Student: I have an antibody Fv and its target, a bacterial multiubiquitin domain-containing protein, possibly just one domain of it.

Target sequence: MPETETKESAEKRPHKFHIKIDRAEYTVTEKVMTGAELRHVPPMPIGADRDLFEVIPGKPDRLIGDTDGVEIHDGIRFFTAPRQINPGA

Starting design: VH: EVQLVQSGAEVKEPGSSVKVSCKASGGTSSSDDFSWVRQAPGQGLEWMGVIKPTVDTTNYAQKFQGRVTITADESTTTVYMELSSLRSDDTALYYCARLHSRLSDPGGPLWFFDPWGQGTLVTVSS VL: AIRMTQSPSSLSASVGDRVTITCRASQSVYYSLNWYQQKPGKAPKVLIYGSKNLESGVPSRFSGSGSGTDFTLTISRLQPEDFATYYCQQLYGPGYSFGGGTKVEIK

Predicted structure:
Amino acid sequence: MPETETKESAEKRPHKFHIKIDRAEYTVTEKVMTGAELRHVPPMPIGADRDLFEVIPGKPDRLIGDTDGVEIHDGIRFFTAPRQINPGA
Amino acid sequence: EVQLVQSGAEVKEPGSSVKVSCKASGGTSSSDDFSWVRQAPGQGLEWMGVIKPTVDTTNYAQKFQGRVTITADESTTTVYMELSSLRSDDTALYYCARLHSRLSDPGGPLWFFDPWGQGTLVTVSS
Amino acid sequence: AIRMTQSPSSLSASVGDRVTITCRASQSVYYSLNWYQQKPGKAPKVLIYGSKNLESGVPSRFSGSGSGTDFTLTISRLQPEDFATYYCQQLYGPGYSFGGGTKVEIK
Repeated sequence: MPETETKESAEKRPHKFHIKIDRAEYTVTEKVMTGAELRHVPPMPIGADRDLFEVIPGKPDRLIGDTDGVEIHDGIRFFTAPRQINPGA
Repeated sequence: EVQLVQSGAEVKEPGSSVKVSCKASGGTSSSDDFSWVRQAPGQGLEWMGVIKPTVDTTNYAQKFQGRVTITADESTTTVYMELSSLRSDDTALYYCARLHSRLSDPGGPLWFFDPWGQGTLVTVSS
Repeated sequence: AIRMTQSPSSLSASVGDRVTITCRASQSVYYSLNWYQQKPGKAPKVLIYGSKNLESGVPSRFSGSGSGTDFTLTISRLQPEDFATYYCQQLYGPGYSFGGGTKVEIK
């Protein structure tokens, strides 16, 4: 008996990733997201007054710029913190 | 089948405050986000603010900053909007609405207001 | 805040007409643009979310298009129950701004 009926239905399934930003959980379907895209995942966007960080287990937190690409995996965690304005930066 | 039921109509004097309640039922989470929107007679929709219980924040439209306070009682799944220093141009229907999303593909959540409460008429008169 | 300019503010149309309503954002909102219908004495009801996605139970004569700053709601064959006020709303930037509304009236 040929296996033709299942082949077409299995491909092109969207990948759902559960991510956390601060204390809230969200679902996305992109494998790579920019900082700008991540800032707009919550219903109220993360404002320019806050920095966005990726939590990387066993490593320092990664500051995410608006144009930086982030590889998304299930369970990836982000947090925000007040942006400090540094005149010498 | 989430439903939002708001408190009844109010008649208020100028300079006073009003607190409108919005009780959610039918499977909504106490951690859902809620917005308040008002509509003056014959006018359009005007967003007032949002409460986001999971991240313990509120955000207000600049026009209402300093006069509006949005709070939530998670034990009763009830959201409140208090507007102070009332004046005649605050006469309006006040709606609560839940922020709901559907997932885009590819992408992330697409947010919109669903459901809405039935509205609460607040009349400010002398 | 992102300003939403909706046109026209009102229009008169007959049953069966094709109706087009536009909404312009003062800056890009990507696809984060919703359309609501409001009938007299009723709360608004979402028709279209994320620019083009038809909410469950909404008739297929409604369609949305656009991205960035320019968006369109189209009713392909106006029905008697479609005489209402329509609002666009952005949820991309702070302020969750609504357009001024478009009242669709019987000609």

How does the design sit on the target?

Tutor: All the structures and effects here come from computer prediction and may not match real binding. H: and L: mark the binder's heavy and light chains, each numbered sequentially. Unprefixed residues are the target's, so H40 is a target histidine.

CDR-H3 lies along a target strand and the adjoining loops. H:L103 rests against K16, T27, V28 and T29, while H:S104 and H:G107 hydrogen-bond to T29 through their backbones. H:W111 nestles against Y26, P42 and P43 and bonds to the V41 backbone. CDR-H2 reaches R23 and A24, CDR-L3 reaches H40, and both chains gather around M44.

Student: The first candidate has L to M at position H:103 and P to L at position H:106. Does it hold onto the target as well as before?

Tutor: No, it is predicted to hold on less well. Originally H:L103 lies across the strand and H:P106 leans on E30, but the variant has no reliable placement. Both replacements are more flexible and might loosen CDR-H3, though I can't separate their effects.

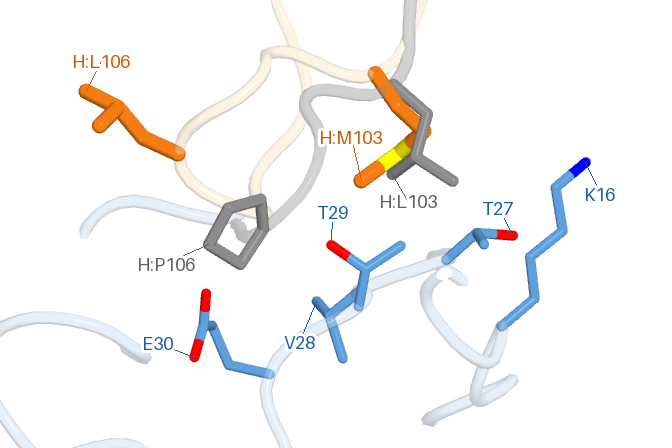
L to M at H:103 and P to L at H:106 near K16 and T27 to E30, with old side chains gray, new ones orange and target residues blue. Only one of the repeated predictions is pictured each time, with dashes for its possible hydrogen bonds; the text follows the consensus of the predictions, so the two can differ.

Student: Would a variant with G to K at position H:108 beat the running best?

Tutor: Probably not; it is expected to fall short. The glycine only grazes T27 and V28, and with lysine the binding arrangement becomes uncertain. There may be no room for a long, charged side chain, or the loop may need glycine's backbone freedom.

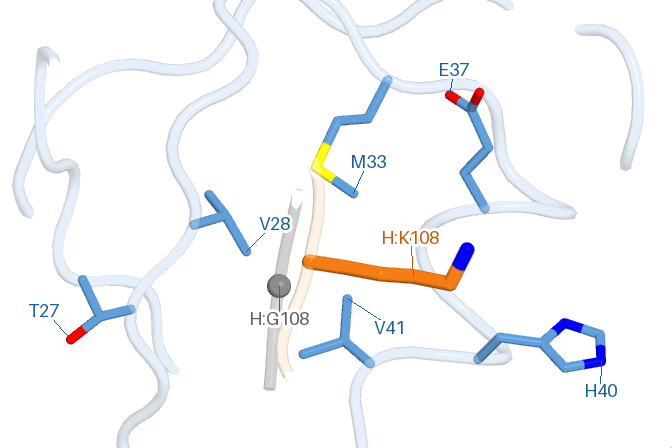
G to K at H:108, with T27, V28, M33, E37, H40 and V41.

Student: Does P to L at position L:94 damage the interface?

Tutor: Yes, binding likely suffers. This CDR-L3 proline just brushes M44, and the leucine variant finds no convincing position on the target. With so little contact to lose, I suspect proline matters for the loop's shape.

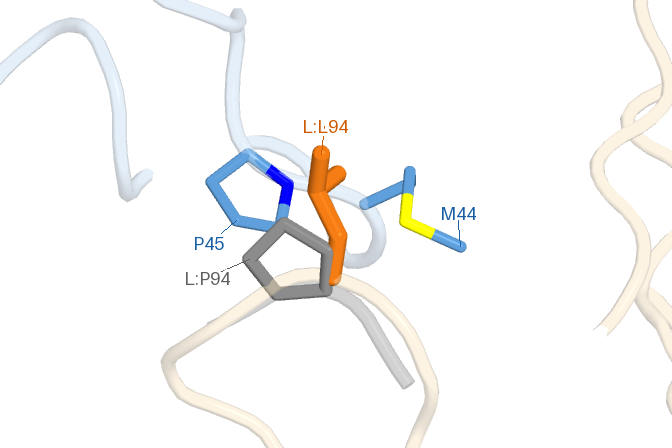
P to L at L:94, beside M44 and P45.

Student: Does L to R at position H:103, with G to I at position L:93, improve affinity?

Tutor: No, predicted affinity drops. Leucine's packing on the strand and glycine's faint touch on P45 give way to an unresolved arrangement. Arginine would put a positive charge near K16, and branched isoleucine could strain CDR-L3. Either might be responsible.

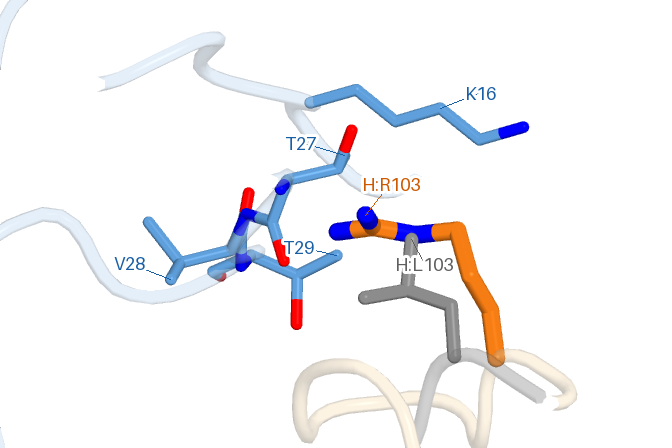
L to R at H:103, with the variant overlaid on the earlier design's pose near K16, T27, V28 and T29.

Student: True or false: T to S at position H:54, with D to S at position H:105, changes binding very little.

Tutor: True, as modelled. H:T54 has a backbone hydrogen bond to R23 and packs against R23 and A24, whereas serine only skims them. Position H:105 stays in light contact with P14 and T29. The lost contacts apparently cost little here, but with no gain, the starting design remains the running best.

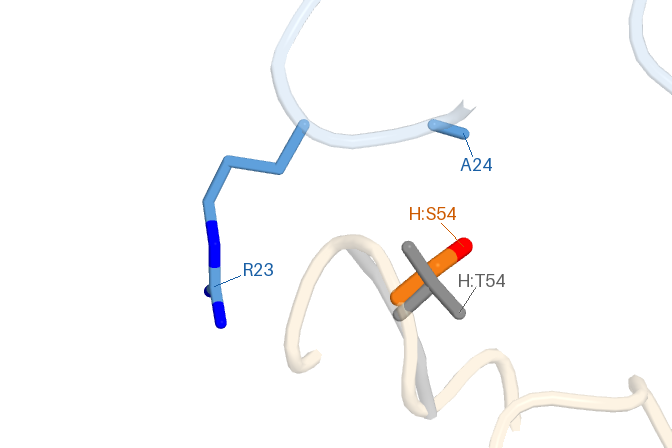
T to S at H:54, beside R23 and A24.

Student: With P to S at position H:106 and Y to F at position L:92, is affinity lost or gained?

Tutor: The prediction is a loss. Beforehand, the proline meets E30, and the tyrosine lies against H40 and bonds to it through its backbone. The variant's contacts can't be trusted. Phenylalanine keeps both ring and backbone, which makes me suspect the proline mutation, although this pair doesn't isolate it.

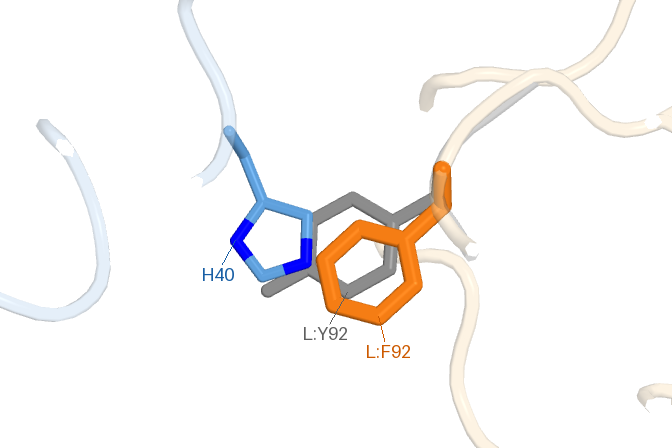
Y to F at L:92, with the variant overlaid on the earlier design's pose near H40.

Student: With only P to I at position H:106, does the binder hold on as well?

Tutor: No, its computed hold is weaker. Proline sits against E30, while the isoleucine variant has no dependable fit. This time the mutation stands alone, and being hydrophobic isn't enough. Proline's ring restricts the backbone, which may position its neighbours H:S104 and H:G107 for bonding to T29.

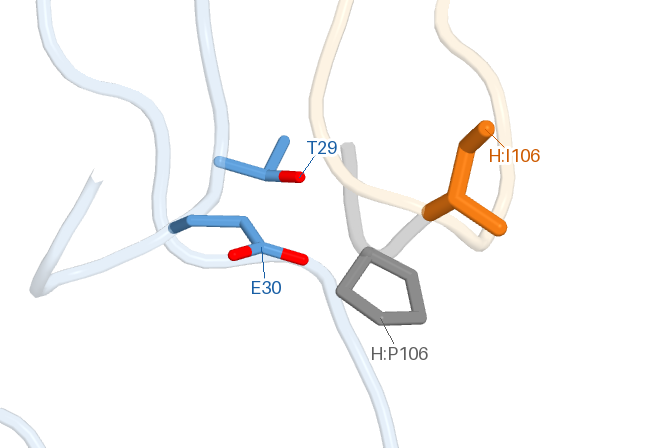
P to I at H:106, beside T29 and E30.

Student: Would D to S at position H:105 plus P to S at position H:106 outdo the running best?

Tutor: Probably not; it should bind less well. The aspartate's glancing contact with P14 and T29 and the proline's with E30 can no longer be followed, because the placement is uncertain. Serine at H:105 is tolerated in an earlier pair, so suspicion again falls on losing the proline.

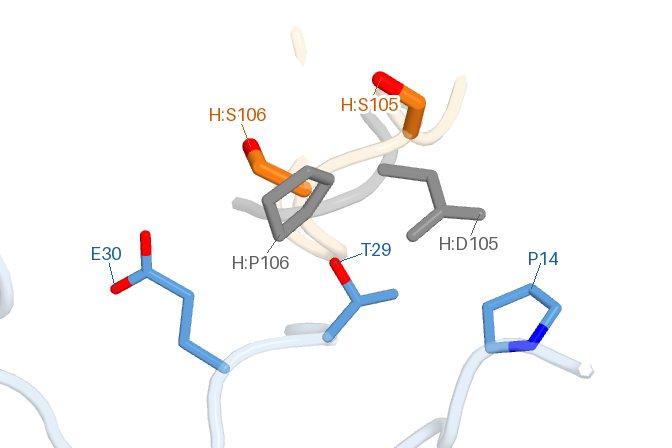
D to S at H:105 and P to S at H:106, with the variant overlaid on the earlier design's pose near P14, T29 and E30.

Student: Is the interface harmed by P to Y at position H:109 together with G to L at position L:95?

Tutor: Yes, binding is likely to weaken. H:P109 rests on V41, L:G95 has no lasting target contact, and the variant doesn't settle convincingly. A large ring could crowd the spot by V41, but leucine might also disturb CDR-L3.

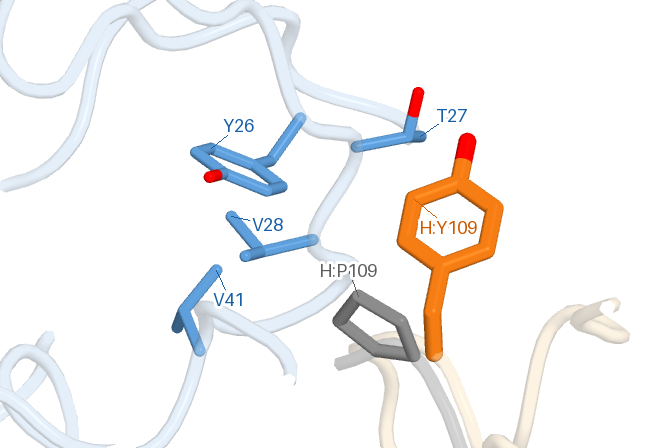
P to Y at H:109, with the variant overlaid on the earlier design's pose near Y26, T27, V28 and V41.

Student: Do G to S at position L:93 and G to Y at position L:95 raise affinity?

Tutor: Yes, predicted affinity improves greatly, and this becomes the running best. Direct contacts don't explain it: L:93 still only brushes P45, and L:95 still makes no steady contact.

The changes appear elsewhere. H:V50 now packs against M44, and H:K52 hydrogen-bonds to Y26. H:T54 loses its packing on A24, and L:Y96 loses its packing on P43 and its bond to the M44 backbone. Replacing the flexible glycines may steady CDR-L3, but the credit belongs to the pair.

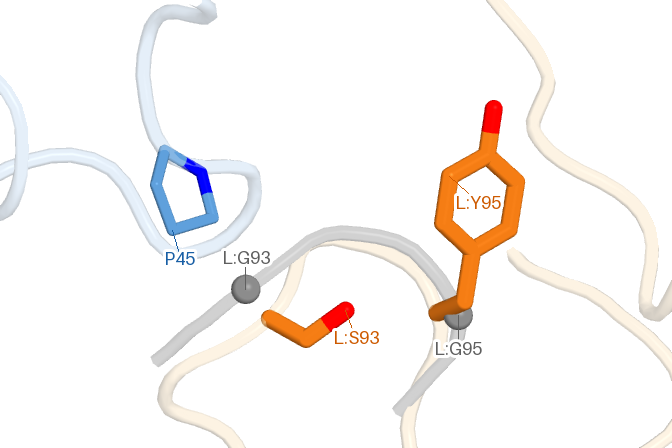
G to S at L:93 and G to Y at L:95, near P45.

Student: True or false: against this running best, D to A at position H:105 with Y to F at position L:96 makes little difference.

Tutor: False; modelled binding deteriorates. H:D105 now packs against T29, which alanine hardly reaches. L:Y96 hydrogen-bonds to the P43 backbone, and phenylalanine, lacking the hydroxyl, only grazes P43. That missing bond is a plausible cause, though both positions lose contact.

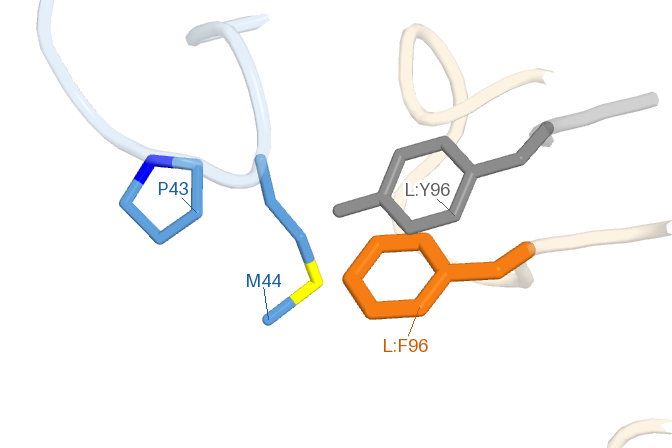
Y to F at L:96, beside P43 and M44.

Student: Does K to Q at position H:52 lose or gain affinity?

Tutor: It gains affinity in the prediction and is carried forward. Lysine's hydrogen bond to Y26 disappears, and glutamine only lightly touches P43 and M44. Meanwhile H:T54 packs against R23 and A24, and L:Y96 against M44. A shorter, neutral side chain may suit this nonpolar patch better than a charge does, letting its neighbours settle.

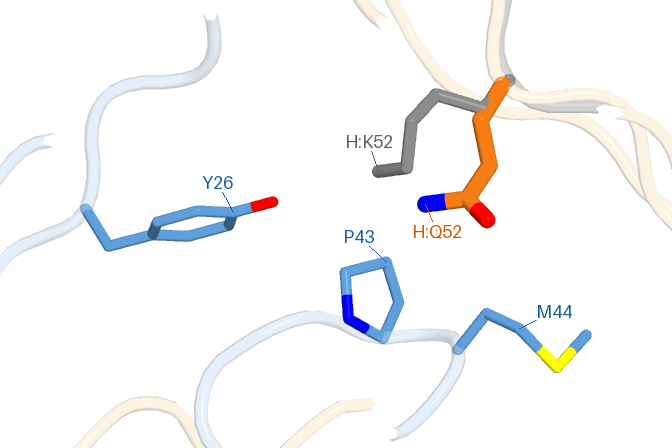
K to Q at H:52, with Y26, P43 and M44.

Student: Add D to S at position H:32 and Y to H at position L:92. Does that candidate hold on as well?

Tutor: Yes, and it is predicted to hold even better, making it the running best. Histidine keeps tyrosine's packing and backbone bond with H40 and adds a side-chain hydrogen bond, as its ring nitrogens allow. Elsewhere H:Q52 settles against P43, H:T57 against M44 and L:P94 against P45, while L:Y96 stops packing on M44.

Position H:32, in CDR-H1, has no steady target contact before or after. The histidine offers the more visible explanation, but an indirect contribution from serine remains possible.

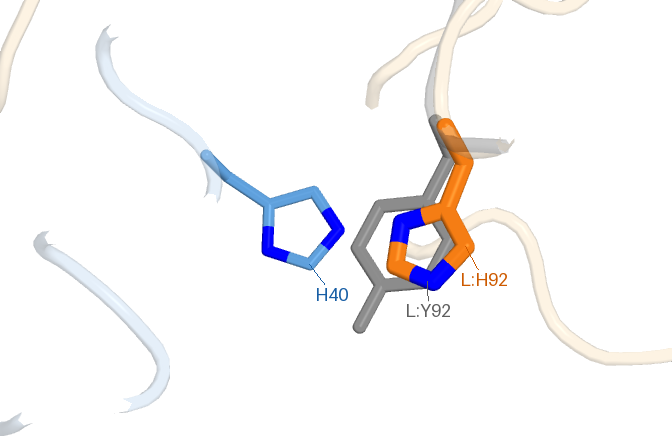
Y to H at L:92, beside the target's H40.

Student: If built, would V to F at position H:50 with L to H at position H:103 beat the running best?

Tutor: Probably not; it is expected to fall far short. Phenylalanine extends valine's contact with M44 to P43. Histidine keeps T27 and T29 and bonds to the T27 backbone, but gives up leucine's contact with K16. H:Q52 loses its packing on P43 and M44, and H:T54 its backbone bond to R23, although H:V55 gains contact with R23 and A24. The bulky phenylalanine may displace CDR-H2, and histidine may fit the strand poorly.

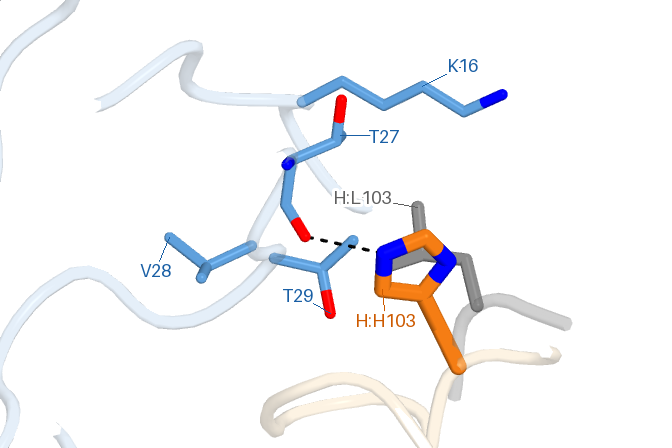
L to H at H:103, with K16, T27, V28 and T29.

Student: Do T to R at position H:54 and T to V at position H:58 damage the interface?

Tutor: No, binding likely holds, and the running best stays. Arginine retains threonine's contacts with R23 and A24 and adds a hydrogen bond to the R23 backbone, while H:V55 also meets R23. Position H:58 only skims M44 either way. Perhaps bringing like charges together offsets the new bond, or this spot is simply tolerant, as the earlier serine suggests.

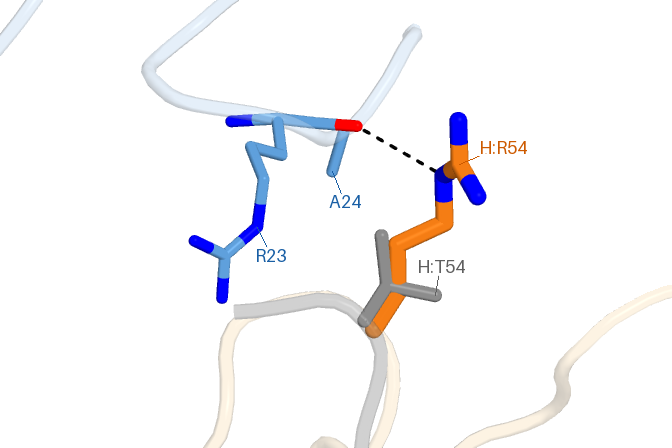
T to R at H:54, beside R23 and A24.

Student: Does G to S at position H:107 improve affinity?

Tutor: No, computed affinity falls. Serine keeps a hydrogen bond to T29 but loses glycine's backbone-to-backbone pairing with it. H:S104 also loses its bond to T29, and new contacts from H:P106 to T29 and H:V55 to R23 don't appear to compensate. The turn probably needs a shape that glycine adopts most easily.

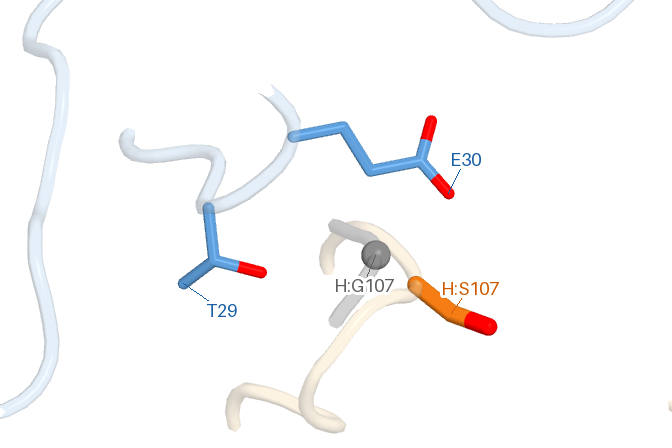
G to S at H:107, beside T29 and E30.

Student: True or false: P to T at position L:94 with Y to W at position L:96 leaves binding much the same.

Tutor: False; binding is predicted to worsen. Threonine contacts M44 where proline met P45. Tryptophan packs against P43 and M44 but lacks tyrosine's bond to the P43 backbone. H:W47 gains contact with M44, while H:V50 loses it, H:Q52 loses its packing on P43, and H:T54 its bond to R23. This fits the earlier hints about both residues, without separating them.

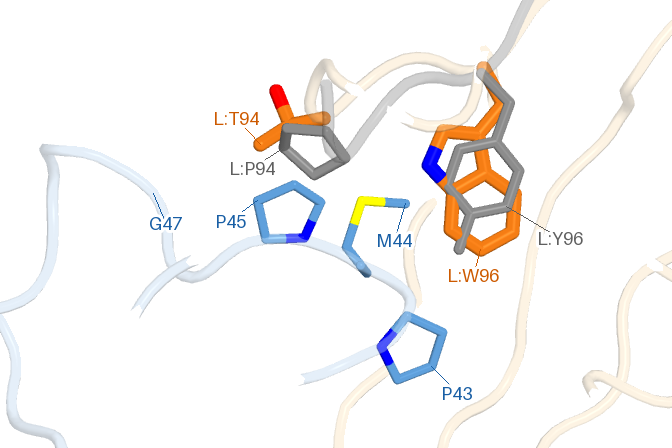
P to T at L:94 and Y to W at L:96, with P43, M44, P45 and G47.

Student: Which design is best overall?

Tutor: The one carrying D to S at H:32, K to Q at H:52, Y to H at L:92, G to S at L:93 and G to Y at L:95. It is predicted to bind far better than the start, with a confidently modelled interface.

Final design: VH: EVQLVQSGAEVKEPGSSVKVSCKASGGTSSSSDFSWVRQAPGQGLEWMGVIQPTVDTTNYAQKFQGRVTITADESTTTVYMELSSLRSDDTALYYCARLHSRLSDPGGPLWFFDPWGQGTLVTVSS VL: AIRMTQSPSSLSASVGDRVTITCRASQSVYYSLNWYQQKPGKAPKVLIYGSKNLESGVPSRFSGSGSGTDFTLTISRLQPEDFATYYCQQLHSPYYSFGGGTKVEIK

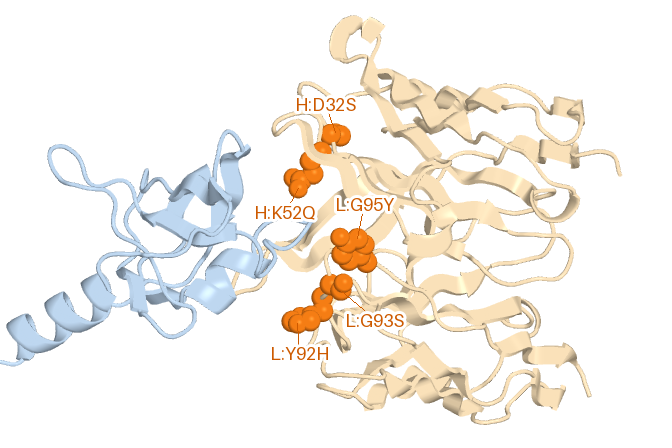
The whole final complex, with the target pale blue, the binder pale orange and side chains that differ from the start as orange spheres.

Student: What does this target want from a binder?

Tutor: Along T27 to E30, the predictions favor keeping CDR-H3 as it is: leucine at H:103, proline at H:106, glycines at H:107 and H:108, and backbone bonds to T29. Around V41 to P45, they favor snug, uncharged partners, including H:V50, H:Q52, H:L99, H:P109, H:W111 and L:P94, with the L:Y96 hydroxyl reaching the P43 backbone.

They also favor histidine at L:92 facing H40, seen together with serine at H:32, and the pairing of serine at L:93 with tyrosine at L:95. Near R23, H:D56 supplies a salt bridge and H:54 tolerates variety.

The predictions argue against replacing those prolines or the CDR-H3 glycines, keeping a positive charge at H:52, or adding bulk at H:50 or L:96, although the evidence on bulk comes only from paired mutations.